User: The target is a DUF503 domain-containing protein from a Bacillota bacterium: MIVGVLTMELFFAGACSLKEKRRMVKPLVERLRRRFNVSVAEVAGLDAWQRSTLAVALVGAQQGRVAETLAGILRFVEGQGLGEVTASRVDLY

The starting nanobody is: QVQLVESVGGLVQPGDSLRLSCAASGPTFRIQTMAWFRQVPGKEREFVSHINRDGSTKYADSVEGRFTISRDSAKRTVYLQMNTLAPEDTAAYYCAAARTQLGGGDYYPFFRSWGQGTLVTVSS

Backbone model:
Amino acid sequence: MIVGVLTMELFFAGACSLKEKRRMVKPLVERLRRRFNVSVAEVAGLDAWQRSTLAVALVGAQQGRVAETLAGILRFVEGQGLGEVTASRVDLY
Amino acid sequence: QVQLVESVGGLVQPGDSLRLSCAASGPTFRIQTMAWFRQVPGKEREFVSHINRDGSTKYADSVEGRFTISRDSAKRTVYLQMNTLAPEDTAAYYCAAARTQLGGGDYYPFFRSWGQGTLVTVSS
């Protein structure tokens, strides 16, 4: 059994308020939940105007397949145009 | 677009050492992890070692204790010191870079930039 966690740091250059940032973060979280069989949450930066930390977790039988899914999720987030991924980290347990 | 250029490999005898280098150019500030992979013709490319920006490292079981990965942060260069080389270490060695820090994994899908590869031959 493999548990994989992808942590992404996001920067929202165009956000001038917490409300504007949340308008970008909420659809991103919803799209992730809808597209992928994963758990997703904003885990840091909840009160920051231009920053958010998202964590994504999934369980699988094979390390290679868990990693492929998480790499695909990172590319999906990058492609949404709802902020810039400035850093990311993957951990497999 | 990050570009990676490996040093010239070589032909060595069993028990010898060899040091490979890989220089990165382009938008290198985005690199979080640099790695070495190797491939024997007809086989899948296999993980050798990686080093994260924070200096943490990981090695494949087959090379741990013999190979050392390091970097020169000033030059954006990663090195692979290969000691006690054996015929099974014969392969094309590839440098790779990822924008993701790798914790407990050494995952091929996160590496988006690759060098052309350099041949290391260990003869009997």
């Amino acid at each position: 059994m493999i548990v994989g966690v992808l942590t992404m740091e996001l920067f929202f250059a165009g956000a001038c308020s917490l409300k504007e940032k949340r308008r970008m973060v909420k659809p991103l979280v919803e799209r992730l939940r809808r597209r992928f069989n994963v758990s997703v949450a904003e885990v840091a930066g909840l009160d920051a105007w231009q920053r958010s930390t998202l964590a994504v977790a999934l369980v699988g039988a094979q390390q290679g397949r868990v990693a492929e899914t998480l790499a695909g999720i990172l590319r999906f987030v990058e492609g949404q145009g709802l902020g810039e991924v400035t850093a990311s980290r993957v951990d497999l347990y | 677009q990050v570009q990676l250029v490996e040093s010239v490999g070589g032909l060595v005898q069993p028990g010898d050492s060899l040091r490979l280098s890989c220089a990165a150019s382009g938008p290198t500030f985005r690199i979080q992890t640099m790695a070495w992979f190797r491939q024997v013709p007809g086989k899948e490319r296999e993980f050798v070692s990686h080093i994260n920006r924070d200096g943490s490292t990981k090695y494949a079981d087959s090379v741990e204790g013999r190979f050392t990965i390091s970097r020169d942060s000033a030059k954006r260069t990663v090195y692979l010191q290969m000691n006690t080389l054996a015929p099974e270490d014969t392969a094309a060695y590839y440098c790779a870079a990822a924008r993701t820090q790798l914790g407990g994994g050494d995952y091929y899908p996160f590496f988006r930039s690759w060098g052309q590869g350099t041949l290391v031959t260990v003869s009997s």

Where do they meet?

Reply: The binder's CDR3 pairs with a target strand, its Q101 and G103 making backbone hydrogen bonds along target S88 to V90. Binder F110 packs between that strand and a helix, while R99 and R112 form salt bridges with target E78. Numbering is sequential along each chain, and every residue cited from 63 to 93 is the target's. All structures and binding effects here are computed predictions, not experimental measurements.

User: What does G103D/F110N do?

Reply: It is predicted to destabilize the complex greatly, so the start remains the incumbent, the best design so far. The mutant cannot be placed reliably. Losing phenylalanine's hydrophobic packing is a plausible cause, though G103D may contribute.

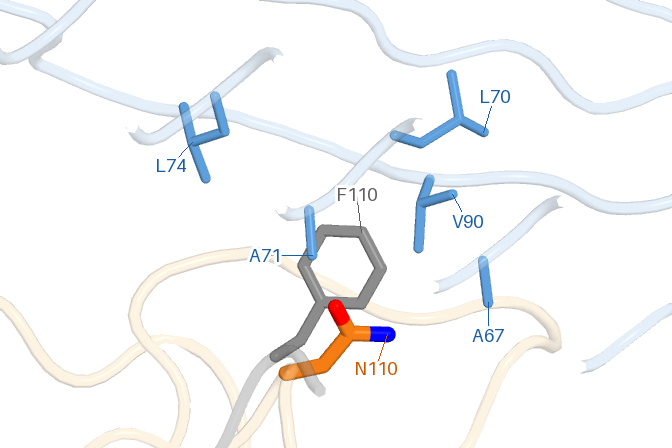
F110N overlaid on the earlier pose, with the old side chain gray, the new one orange and target A67, L70, A71, L74 and V90 blue. Only one of the repeated predictions is pictured each time, with dashes for its possible hydrogen bonds; some don't hold up in repeat predictions, and the text doesn't count them.

User: And Q101Y/D106S?

Reply: This pair is predicted to stabilize the complex and becomes the incumbent. Y101 keeps the backbone bonds and may offer target R89 a broader packing surface. Position 106 loses a marginal contact with Q63, and binder R99 loses its salt bridge. Neither mutation can take sole credit.

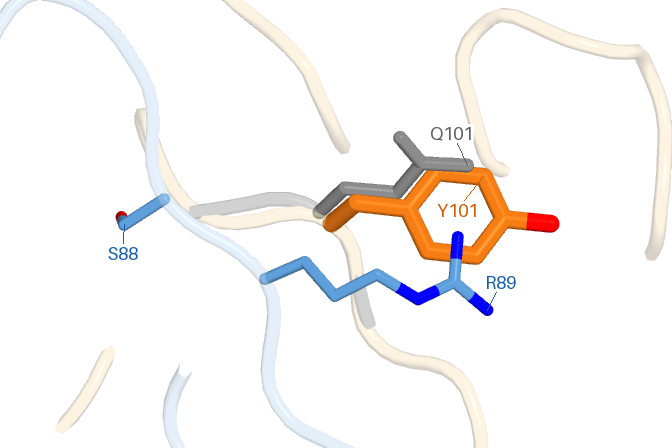
Q101Y beside target S88 and R89.

User: What about R99S/P109L?

Reply: Predicted stability is essentially unchanged, and the incumbent stays. S99 drops a hydrogen bond to target V85, while L109 contacts E68 and R75 as proline does. New contacts elsewhere, including a G103 backbone bond with target L92, may compensate.

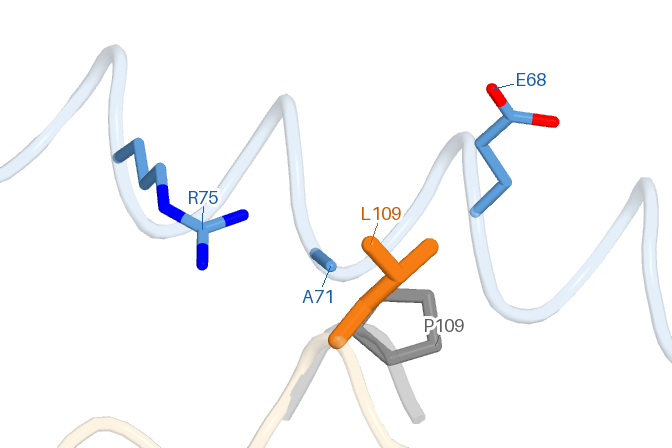
P109L beside target E68, A71 and R75.

User: How does G103K/P109A fare?

Reply: It is predicted to stabilize the complex, and both mutations carry forward. Despite the nearby positive charge of target R89, K103 packs against D91 and extends the backbone pairing to L92, which may explain the gain. A109 preserves proline's contacts.

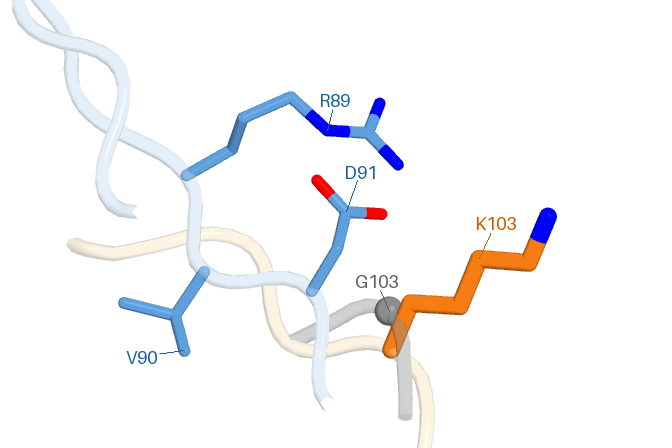
G103K with target R89, V90 and D91.

User: And Y101F/G104S?

Reply: Destabilization is predicted, so the incumbent holds. F101 retains tyrosine's contacts without its hydroxyl. S104 bonds to the target L92 backbone while K103 loses its own bond there, possibly a poor exchange.

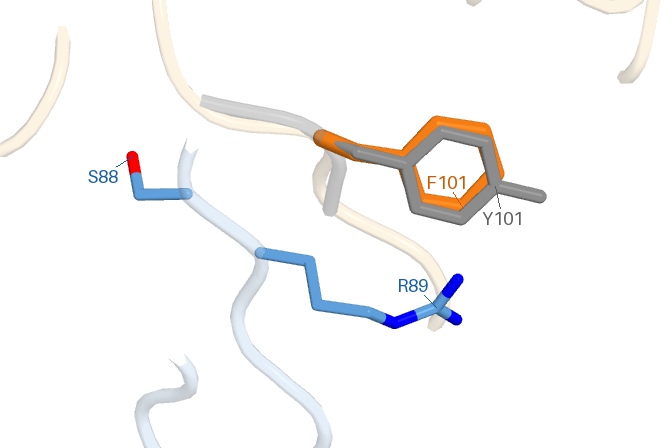
Y101F beside target S88 and R89.

User: What does Y107N do?

Reply: This single mutation is predicted to stabilize the complex and is kept. Tyrosine touches target Q63, G64, A67 and L92, whereas asparagine rests only against A67. A smaller residue may fit more comfortably, but the contacts alone do not explain the gain.

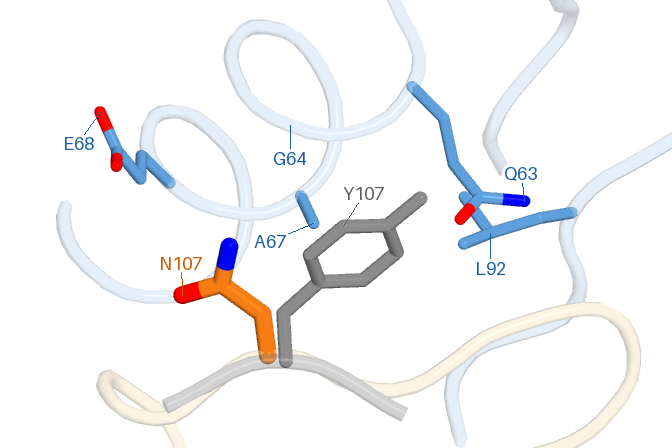
Y107N with target Q63, G64, A67, E68 and L92.

User: How about G104R?

Reply: It is predicted to destabilize the complex strongly and is dropped. Glycine only grazes the target, while arginine adds hydrogen bonds to Q63 and L92 and packs against L92 and Y93. Perhaps the loop needs glycine's conformational freedom more than those contacts.

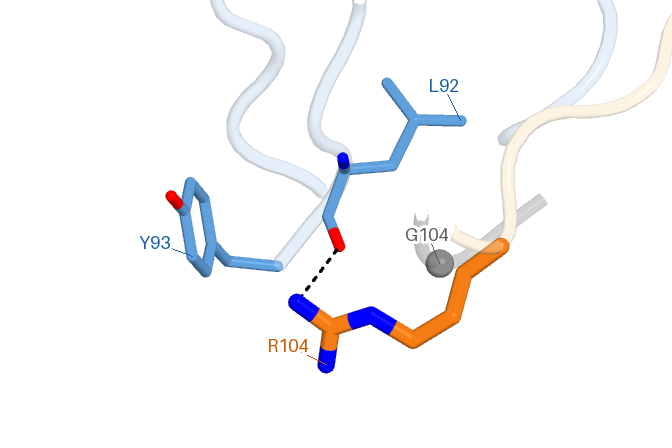
G104R beside target L92 and Y93.

User: And G105K?

Reply: A large destabilization is predicted, leaving the incumbent in place. Either residue merely brushes target Q63 and L92, so the contacts offer no explanation. Loop shape may matter here too.

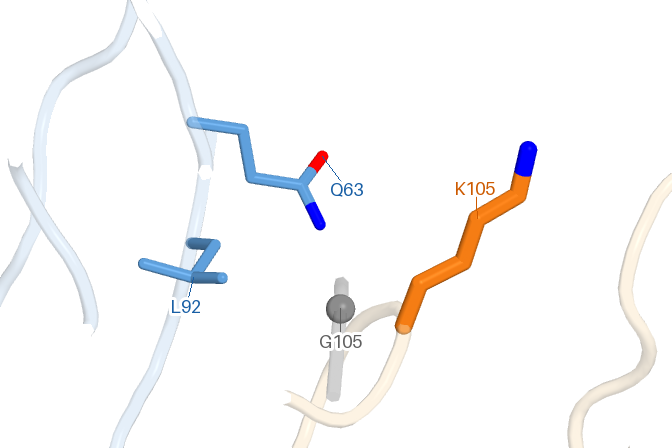
G105K near target Q63 and L92.

User: What happens with T100I/Y108L?

Reply: The mutant is predicted to stabilize the complex and takes over as incumbent. I100 trades threonine's hydrogen bond to target S88 for packing against L74, still touching R89 and V90. A nonpolar side chain plausibly suits this patch between helix and strand. L108 has no lasting target contact, but its contribution cannot be separated.

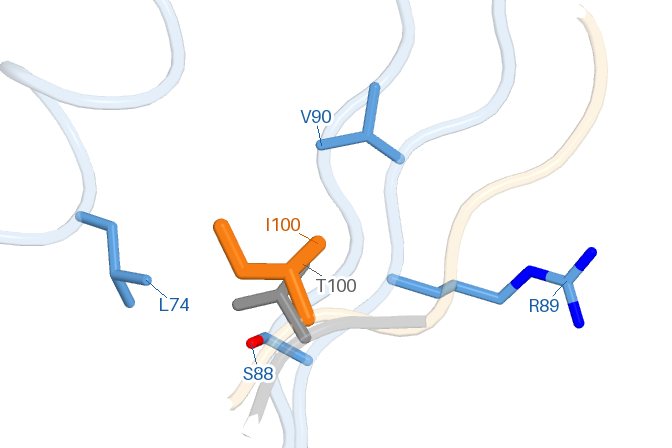
T100I among target L74, S88, R89 and V90.

User: And F110T/R112W?

Reply: These are predicted to destabilize the complex severely, and neither is kept. No dependable pose emerges. The pair removes both the ring lying against target A67 and V90 and a charge paired with E78, and either loss could matter.

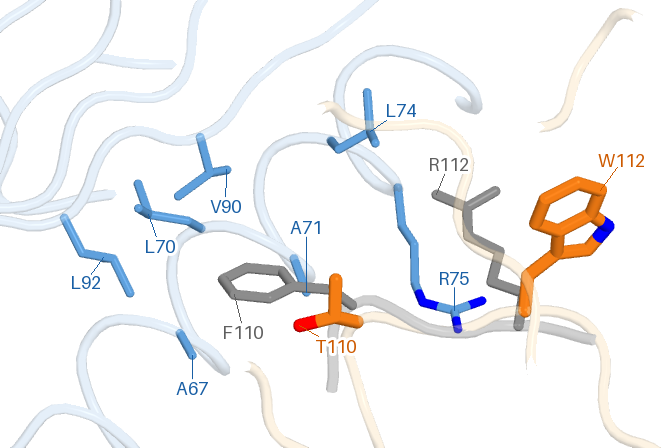
F110T/R112W overlaid on the earlier pose, near target A67, L74, R75 and V90.

User: What about Y101L/G104S?

Reply: The prediction is strong destabilization, so the incumbent stays. L101 keeps its backbone bonds, but as S104 bonds to target L92, K103 loses its pairing with both V90 and L92. Shorter strand pairing is a likely cost.

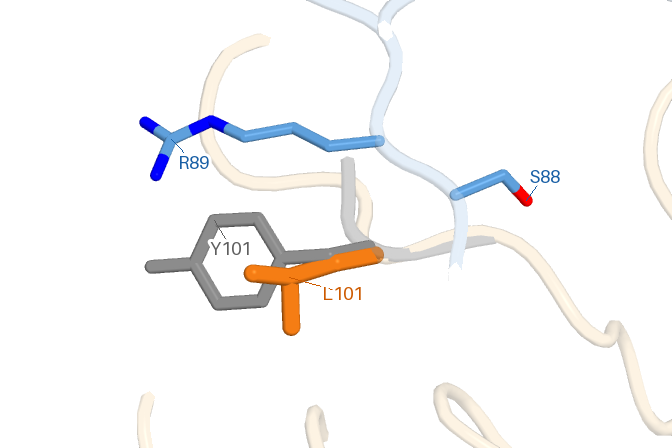
Y101L beside target S88 and R89.

User: How does Q32H/R99L do?

Reply: It is predicted to destabilize the complex and is set aside. In the incumbent, R99 again forms a salt bridge with target E78 and bonds to V85 and S88, whereas leucine only skims S88. That probably matters more than the faint S88 contact lost at position 32 in CDR1.

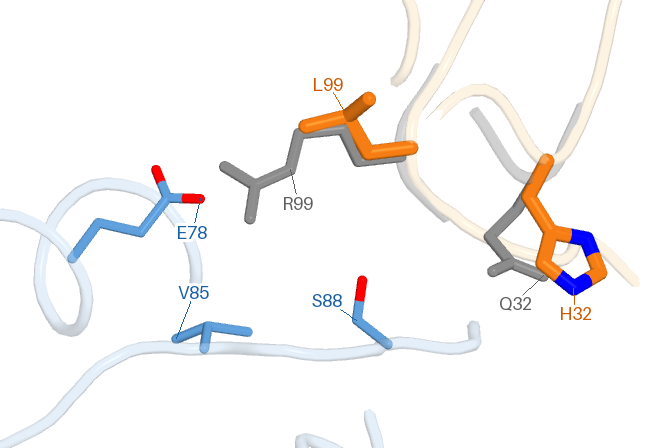
Q32H/R99L with target E78, V85 and S88.

User: And Y101R/L102F?

Reply: Severe destabilization is predicted, and the incumbent holds. The mutant has no reliable pose to interpret. Arginine could repel target R89, which tyrosine packs against, and phenylalanine adds bulk where L102 just reaches V90.

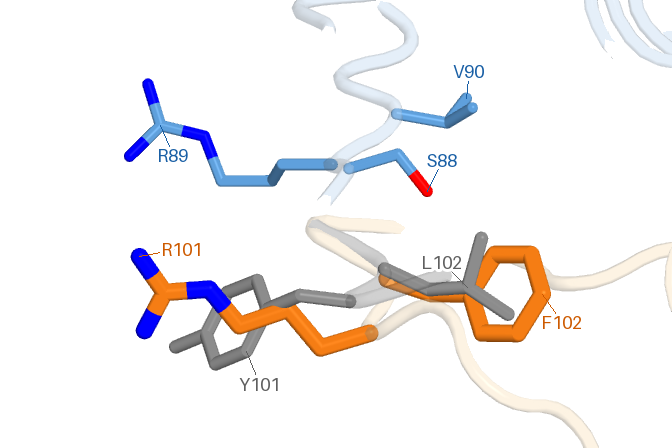
Y101R/L102F with target S88, R89 and V90.

User: What does R99L/G104N do?

Reply: This pair is predicted to destabilize the complex greatly and is discarded. L99 keeps a backbone bond to target S88 but loses arginine's links to E78 and V85. N104, like glycine, hardly reaches L92, so any cost there may lie in loop geometry.

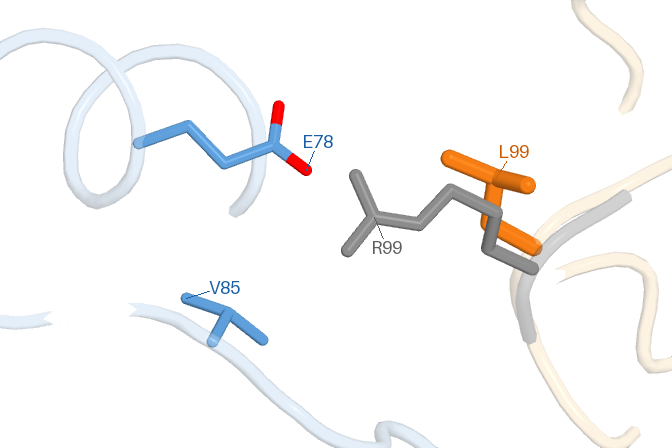
R99L near target E78 and V85.

User: And R30H/F110Q?

Reply: The complex is predicted to be strongly destabilized, so neither mutation survives. The pose becomes uncertain. In the incumbent, CDR1's R30 forms a salt bridge with target E84 and bonds to the T86 backbone. Histidine may not sustain those links, and polar glutamine seems ill suited to F110's nonpolar patch.

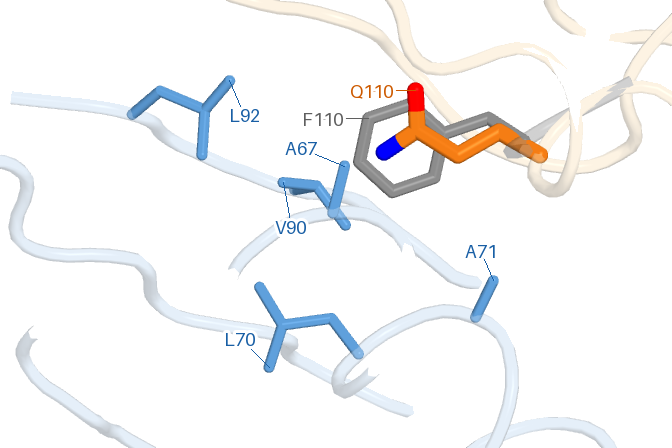
F110Q overlaid on the earlier pose, with target A67, L70, A71, V90 and L92.

User: What about I100T/N107Y?

Reply: Restoring these starting residues is predicted to destabilize the complex, and the incumbent stays. Hydrogen bonds to target S88 and Q63 return, but position 100 loses L74 and binder A109 loses its packing against E68. This fits the earlier gains without isolating either reversal.

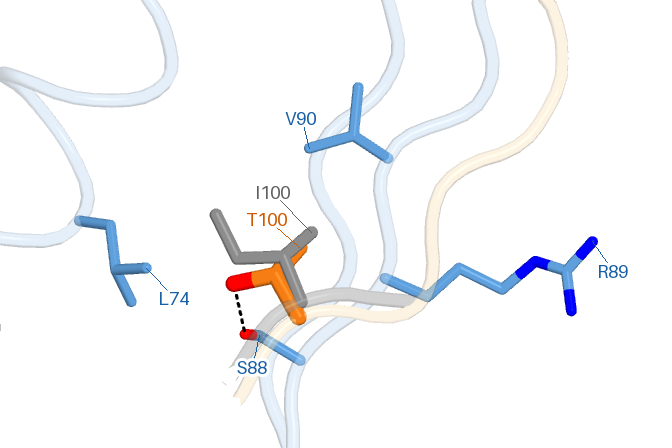
I100T among target L74, S88, R89 and V90.

User: And Y101R alone?

Reply: It is predicted to destabilize the complex greatly even without L102F, and is dropped. The backbone bonds persist, but a positive charge now lies against target R89, suggesting repulsion. Binder R112 also loses its packing against R75.

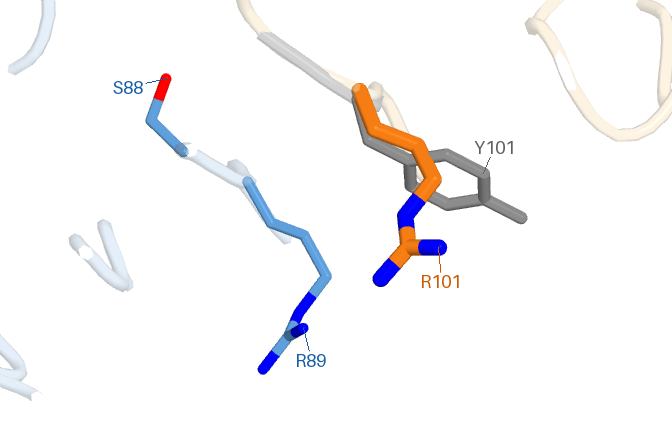
Y101R beside target S88 and R89.

User: How does L102I/A109L fare?

Reply: Destabilization is predicted, so the incumbent remains. Position 102 still only grazes target V90, while L109 keeps E68 but loses A67. Leucine at 109 appears tolerated in R99S/P109L, so the cost may depend on context or come from L102I.

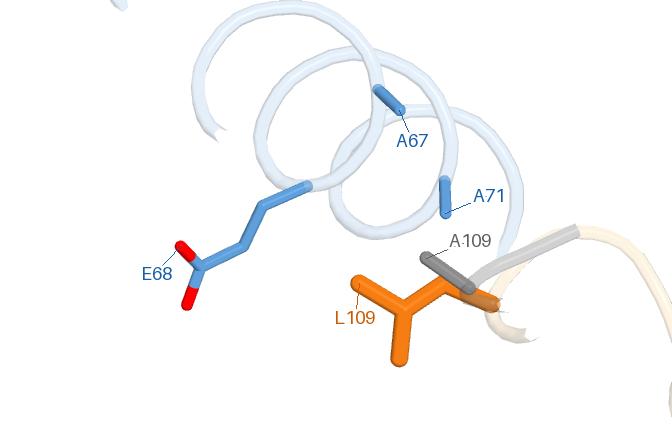
A109L beside target A67, E68 and A71.

User: Which design is best overall?

Reply: The one carrying T100I/Y101/K103 along the target strand, with the full set of mutations T100I/Q101Y/G103K/D106S/Y107N/Y108L/P109A. It has a confidently modelled interface and is predicted to form a far more stable complex than the start: QVQLVESVGGLVQPGDSLRLSCAASGPTFRIQTMAWFRQVPGKEREFVSHINRDGSTKYADSVEGRFTISRDSAKRTVYLQMNTLAPEDTAAYYCAAARIYLKGGSNLAFFRSWGQGTLVTVSS

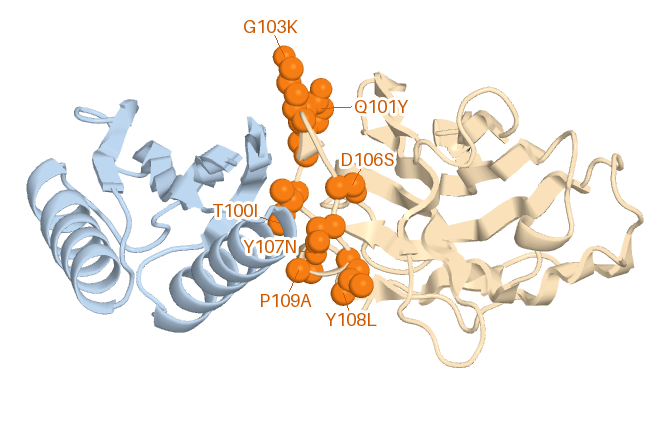
The final complex, with the target pale blue, the binder pale orange and side chains that differ from the start as orange spheres.

User: What does this target want from a binder?

Reply: The predictions favor a CDR3 whose backbone at 101 and 103 pairs with target S88, V90 and L92, with tyrosine at 101 against R89 and lysine accepted at 103. They favor hydrophobic I100 and F110 between strand and helix, and compact N107 and A109 against the helix. Binder arginines 30, 99 and 112 meet the target's acidic E84 and E78. Much of this evidence comes from paired mutations.

They disfavor polar replacements for F110, arginine at 101, and replacing glycine at 104 or 105, even when the new side chain adds contacts.